Substitutions in a nanobody against a Mycobacteroides abscessus membrane protein

The target is a conserved membrane family protein from Mycobacteroides abscessus: MSPKGAPKLPSFAPKHVVYMVFGESAGTGTLTYLDVDSRPHRVDFTTLPWTHEEVTTRTSMLANLMAQSTGDELGCRIIVNGEVRDEQVQSREQGSVACKVKSA

The starting binder is a nanobody, numbered sequentially along its chain: QVQLQESGGGLVQTGGSLRLSCKASGRIYLIVTMAWSRQAPGKQREFVASIHWFTGKTYYSGSVKGRFTVSRDNAKETVYLQMNDLKPEDSAVYYCAASKRLSRRFRLDLADYWGRGTQVTVSS

Computed backbone of the complex, before any changes:
Amino acid sequence: MSPKGAPKLPSFAPKHVVYMVFGESAGTGTLTYLDVDSRPHRVDFTTLPWTHEEVTTRTSMLANLMAQSTGDELGCRIIVNGEVRDEQVQSREQGSVACKVKSA
Amino acid sequence: QVQLQESGGGLVQTGGSLRLSCKASGRIYLIVTMAWSRQAPGKQREFVASIHWFTGKTYYSGSVKGRFTVSRDNAKETVYLQMNDLKPEDSAVYYCAASKRLSRRFRLDLADYWGRGTQVTVSS
């Protein structure tokens, strides 16, 4: 079925929020994301890409993702039910990126 | 996960044009970069062109620069390779590739997903 069509899921169906941090594969750094309960989690990474999924039946959640890397290419992406809702890319050394979806 | 399907290959005369398509399906939100490569019989697979999925920034090998154009249509989840002024040495199986990595130069050995290929034959 064509993807632009209205979601087939009822309003109580699980919502899938995917966080992604990407860039140079040997990049190292740290990232922070919010879970479904708005609790922050810090992750130290030594390789990219990094992905993480939150699943909720709530009508919305605050999706927030921040990352910093030693590499000179860094990006973040927030995907809600398969749709990219925010993406940021930075092309400088020791760069940082932040992605947010207020009502994911 | 991600499936890539090429189409548009065929037989064309020297100096002619073809447009290849690569349709992505599955978990396409993982894709950061799409690329075209090609492999002639007895040769190693070589990079042709790439495009960053979201920004649209493009890169070309020296052998095709000025003759080939890579583009994307995100609504159709498709990347295109417009090939103009075709030469017999462009004859090859053309493969679509995708990567979850962002880098200035696409690395074929680090590509995460590959299509099955489409044959392009350029006659004299």

All structures and outcomes here are computed predictions, and no binding has been measured.

After Arg101→Pro and Arg104→Tyr in CDR3, is the binder predicted to attach better? No, far less well, so the starting sequence remains the template, the best design so far. There, Arg101 hydrogen-bonds to target Ser25, and Arg104 forms salt bridges with target Asp72 and Glu73. Losing these polar links may be the cause, but the new design cannot be placed reliably.

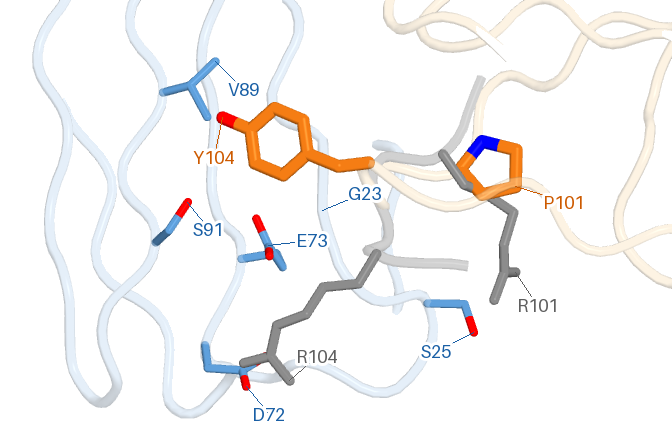
Arg101→Pro and Arg104→Tyr laid onto the template's pose, with old side chains gray, new ones orange, and target residues, including Ser25, Asp72 and Glu73, blue. Dashes in these pictures mark polar contacts in a single prediction; some don't hold up in repeat predictions, and the text doesn't count them.

What would you expect from Val32→Ala in CDR1 with Leu102→Ile in CDR3? Expect weaker binding. Both original residues rest against target Phe22, and Leu102 also meets target Glu73 and Val89. Shortening one and rebranching the other might loosen that fit, though the resulting pose is uncertain.

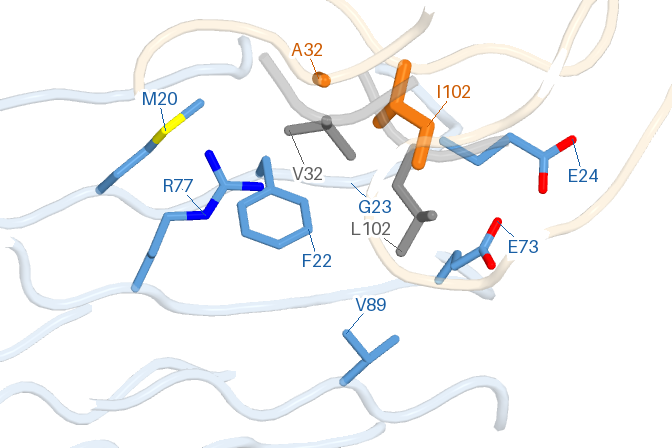
Val32→Ala and Leu102→Ile near target Phe22, Glu73 and Val89.

Is the design with Ile31→Leu and Val32→Leu in CDR1 a better binder than the template? No, it is predicted to be poorer. The backbone of Ile31 hydrogen-bonds to target Arg77, while Val32 touches target Phe22. Leucine could make either contact in principle, and without a dependable pose the loss is unexplained.

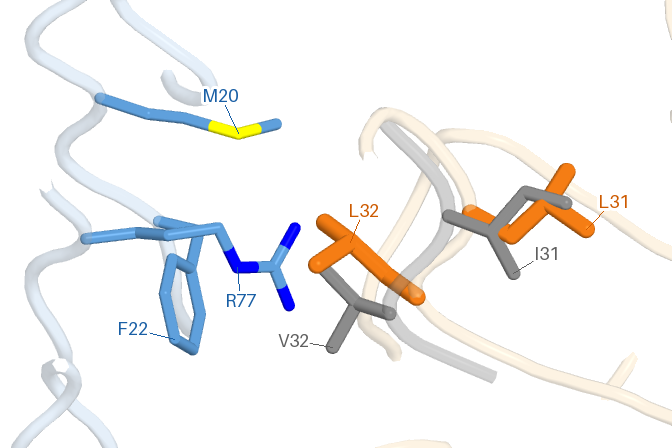
Ile31→Leu and Val32→Leu near target Met20, Phe22 and Arg77.

Do Tyr29→Trp in CDR1 and Phe54→Trp in CDR2 help the binder attach? No, it is modelled to attach less well. Tyr29 lies against target Ile79 and Gly82, its backbone bonded to target Arg77, and Phe54 meets target Glu87. The larger rings may fit poorly, but their placement is unclear.

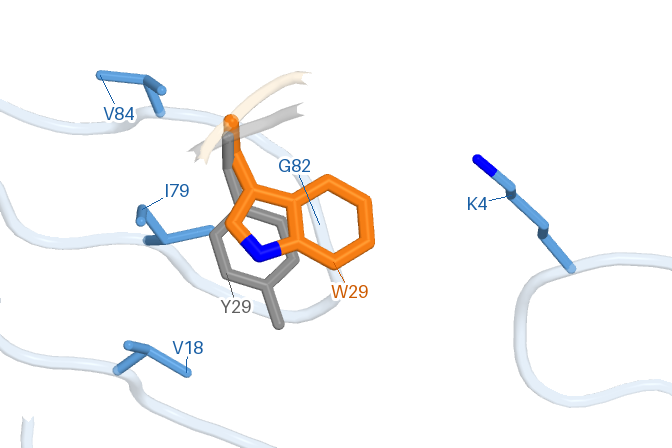
Tyr29→Trp near target Val18, Ile79 and Gly82.

What should happen with Phe54→Met and Leu102→Asn? Expect weaker binding. Met54 keeps target Glu87 and adds Val84, but Asn102 retains only target Phe22, losing Glu73 and Val89. Binder Arg104 also loses its bridge to target Asp72. Despite new hydrogen bonds nearby, polar asparagine may be a poor replacement for leucine's packing.

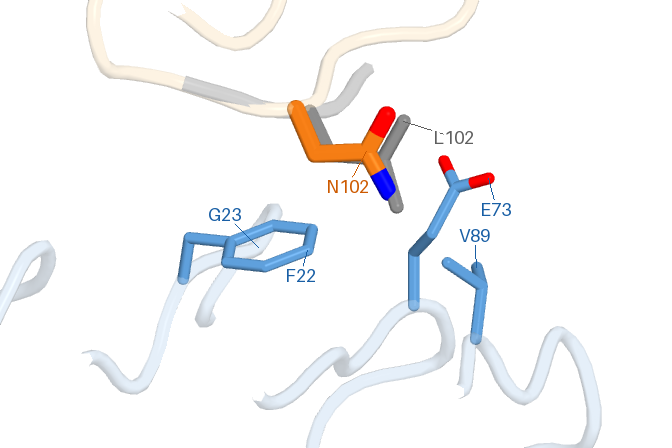
Leu102→Asn near target Phe22, Glu73 and Val89.

Is the design with Tyr29→Ser and Phe54→Val a better binder? Yes, it is predicted to be, and it becomes the template. Ser29 gives up target Gly82 but keeps Ile79 and the backbone bond to Arg77. Val54 reaches target Phe22 and Val89 as well as Glu87, and binder Leu30 gains target Met20. Smaller side chains may let the loops settle onto these nonpolar strand residues, though neither substitution is tested alone.

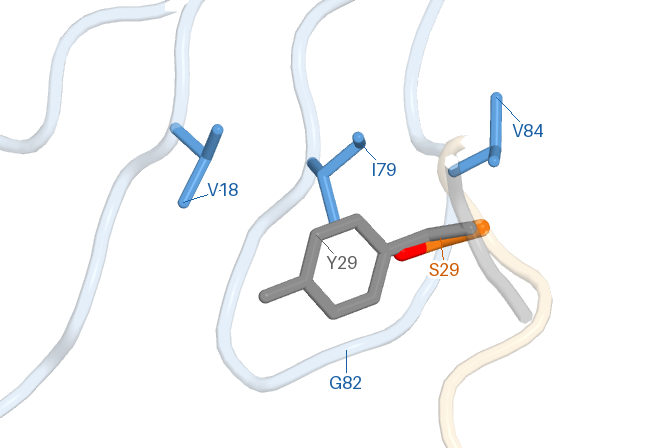
Tyr29→Ser near target Val18, Ile79 and Gly82.

After Ser29→Tyr and, in CDR3, Lys100→Leu, does the binder attach better? Yes, in the prediction, and both are carried forward. Tyr29 regains target Gly82, while Leu100 sits against target Pro49, which lysine only grazed. Added nonpolar contact plausibly helps, but the pose also shifts and binder Lys57 loses a salt bridge to target Glu73, so credit is hard to assign.

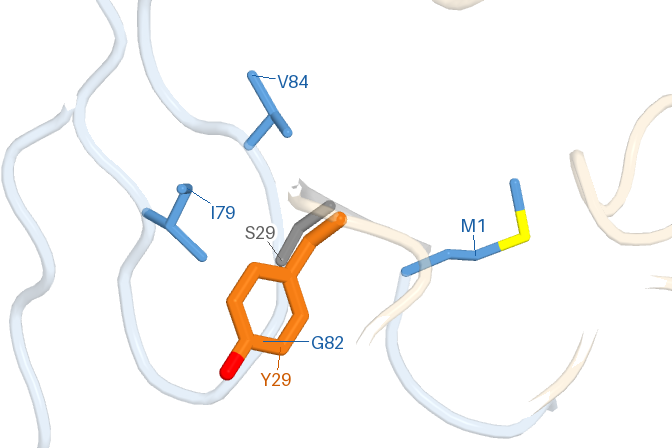
Ser29→Tyr near target Ile79, Gly82 and Val84.

What would you expect from His52→Arg in CDR2? Expect stronger binding, and Arg52 joins the template. Histidine brushes target Glu87, whereas arginine brushes target Val89, and binder Leu102 gains target Leu74. A positive charge may suit the nearby target glutamates, but such faint contacts do not establish the reason.

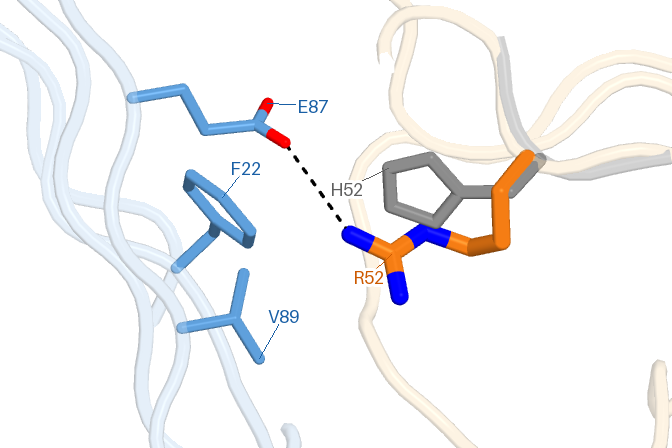
His52→Arg near target Phe22, Glu87 and Val89.

Is the Leu100→Arg design a better binder than the template? No, it is predicted to be far poorer. Arg100 still meets target Pro49, and binder Arg52 gains a salt bridge to target Glu73. However, binder Leu30 and Leu102 lose target Met20 and Leu74, respectively. A long, charged side chain on this nonpolar patch seems to disturb packing elsewhere.

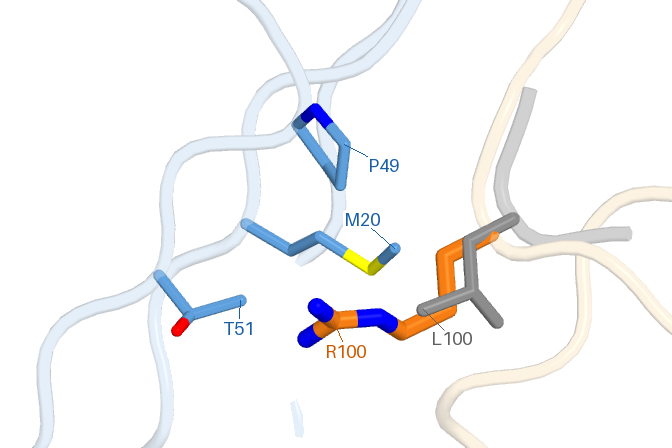
Leu100→Arg near target Met20, Pro49 and Thr51.

Does the binder attach better after Met34→Val in CDR1? Yes, it is computed to attach better, and Val34 is kept. Neither side chain touches the target consistently, so contacts do not explain the gain. An indirect effect on loop shape is possible.

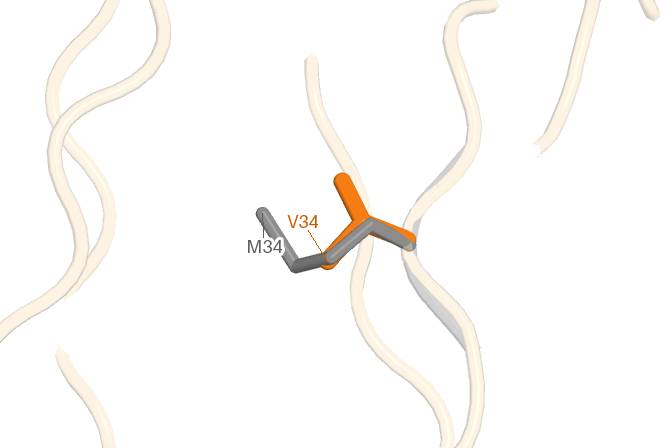
Met34→Val, with no target residue close enough to be drawn.

What should Leu30→Pro in CDR1 do? Expect much weaker binding. Leu30 nestles against target Met20 and Thr51, whereas proline only skims target Met20 and Arg77. Binder Arg52, which in the current template forms a salt bridge with target Glu87, switches to Glu73. Proline probably lacks the reach for this patch, and its rigidity may distort the loop.

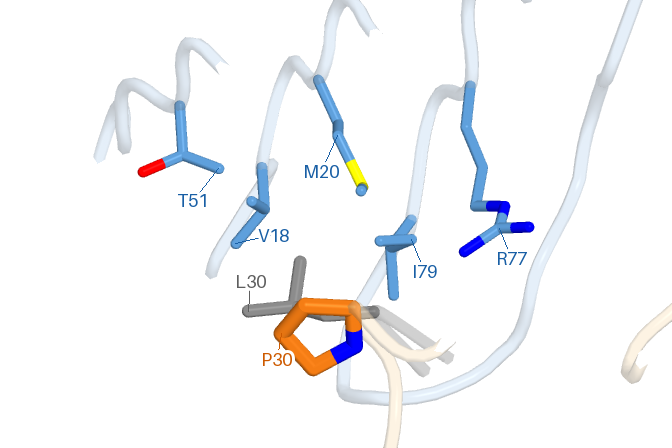
Leu30→Pro near target Met20, Thr51 and Arg77.

Do Val54→Leu and Leu100→Gln make a better binder? No, a far poorer one is predicted. Both keep their contacts, with Leu54 adding target Arg77 and Gln100 adding target Met20. Yet binder Leu30, Arg52 and Leu102 lose target Met20, Glu87 and Leu74, respectively. Extra bulk at 54 or polarity at 100 may unsettle the wider interface, outweighing the local additions.

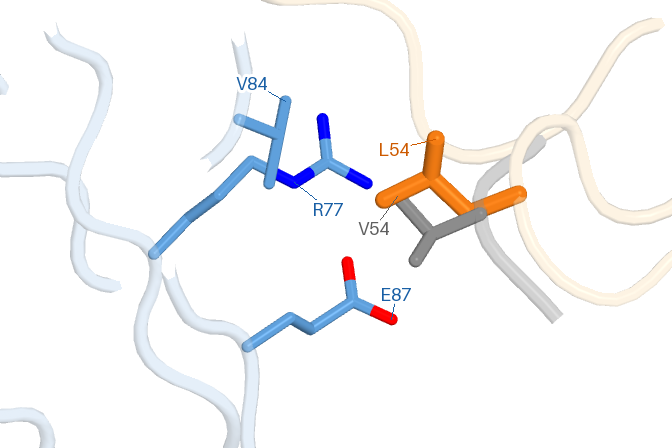
Val54→Leu near target Arg77, Val84 and Glu87.

After Leu30→Tyr and Leu102→Gly, does the binder attach better? No, it is modelled to attach less well. Tyr30 adds target Val18 and Ile79. Leu102 had covered target Phe22, Gly23, Glu73, Leu74 and Val89, with backbone hydrogen bonds to Gly23 and Glu24, and glycine keeps only the Glu24 bond. Removing that side chain is a likely cost, although Tyr30 may share the blame.

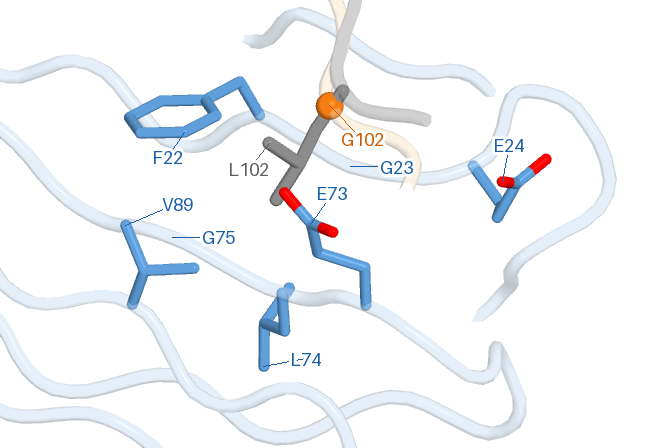
Leu102→Gly near target Phe22, Gly23, Glu24 and Leu74.

What would you expect from Leu102→Tyr alone? Expect roughly unchanged binding, so the template keeps leucine. Tyrosine preserves both backbone bonds and most of the packing, losing target Leu74 but hydrogen-bonding to target Ser91. This site apparently accepts an aromatic ring that covers much the same surface.

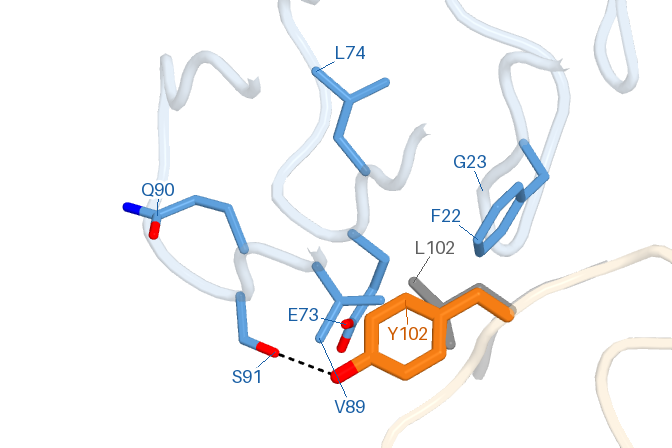
Leu102→Tyr near target Phe22, Val89 and Ser91.

Is the Arg52→Ser design a better binder than the template? No, it is predicted to be poorer. Short, uncharged serine loses the salt bridge to target Glu87 and finds no lasting partner, while binder Leu102 loses target Leu74. This suggests that arginine's reach and charge matter here.

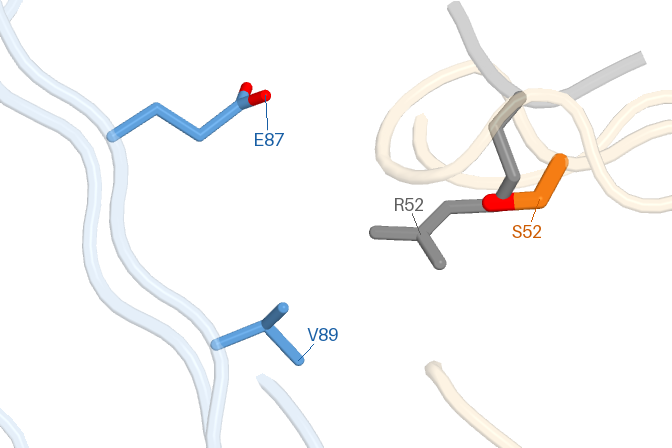
Arg52→Ser near target Glu87 and Val89.

Does the binder attach better with Leu100→Lys and Arg101→Tyr? No, predicted attachment is far weaker. Tyr101 leans on target Ser25 and Pro49, where arginine hardly reached target Gly23. But Lys100 makes only glancing contact with target Met20, Phe22 and Pro49, and binder Arg52 loses target Glu87. The result fits a nonpolar preference at 100, though Tyr101 may contribute.

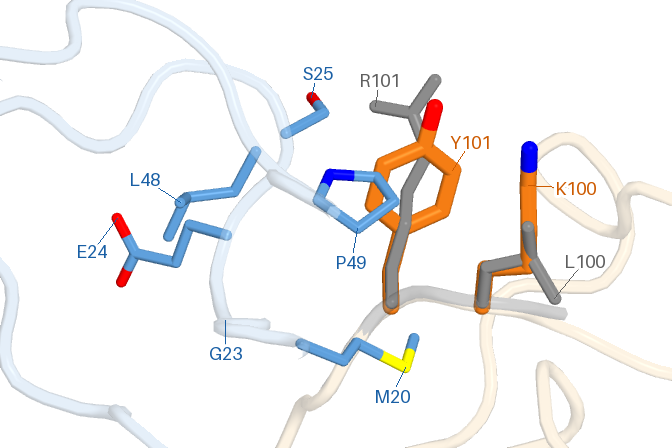
Leu100→Lys and Arg101→Tyr near target Met20, Ser25 and Pro49.

The best design overall carries Met34→Val, His52→Arg, Phe54→Val and Lys100→Leu, has a confidently modelled interface, and is predicted to bind far better than the start: QVQLQESGGGLVQTGGSLRLSCKASGRIYLIVTVAWSRQAPGKQREFVASIRWVTGKTYYSGSVKGRFTVSRDNAKETVYLQMNDLKPEDSAVYYCAASLRLSRRFRLDLADYWGRGTQVTVSS

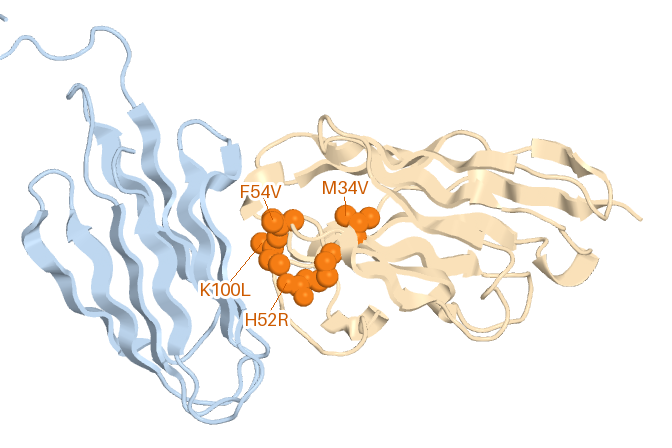
The final complex, with the target pale blue, the binder pale orange, and side chains that differ from the start as orange spheres.

The predictions favor a binder that covers the target's nonpolar strand residues. In CDR1, Tyr29 lies on target Val18, Ile79 and Gly82, Leu30 on target Met20 and Thr51, and Val32 on target Phe22, while the backbones of Tyr29 and Ile31 hold target Arg77. Valine is favored at 34 without steady contact. CDR2 does best with a long, positive Arg52 for target Glu87 and a compact Val54 beside target Val84. CDR3 does best with nonpolar Leu100 on target Pro49, and leucine or tyrosine at 102 to cover target Phe22 and Val89 while its backbone pairs with target Gly23 and Glu24.

The predictions argue most directly against proline at binder position 30, serine at 52 and arginine at 100. Paired substitutions also caution, less conclusively, against larger residues at 54, lysine or glutamine at 100, and glycine, asparagine or isoleucine at 102.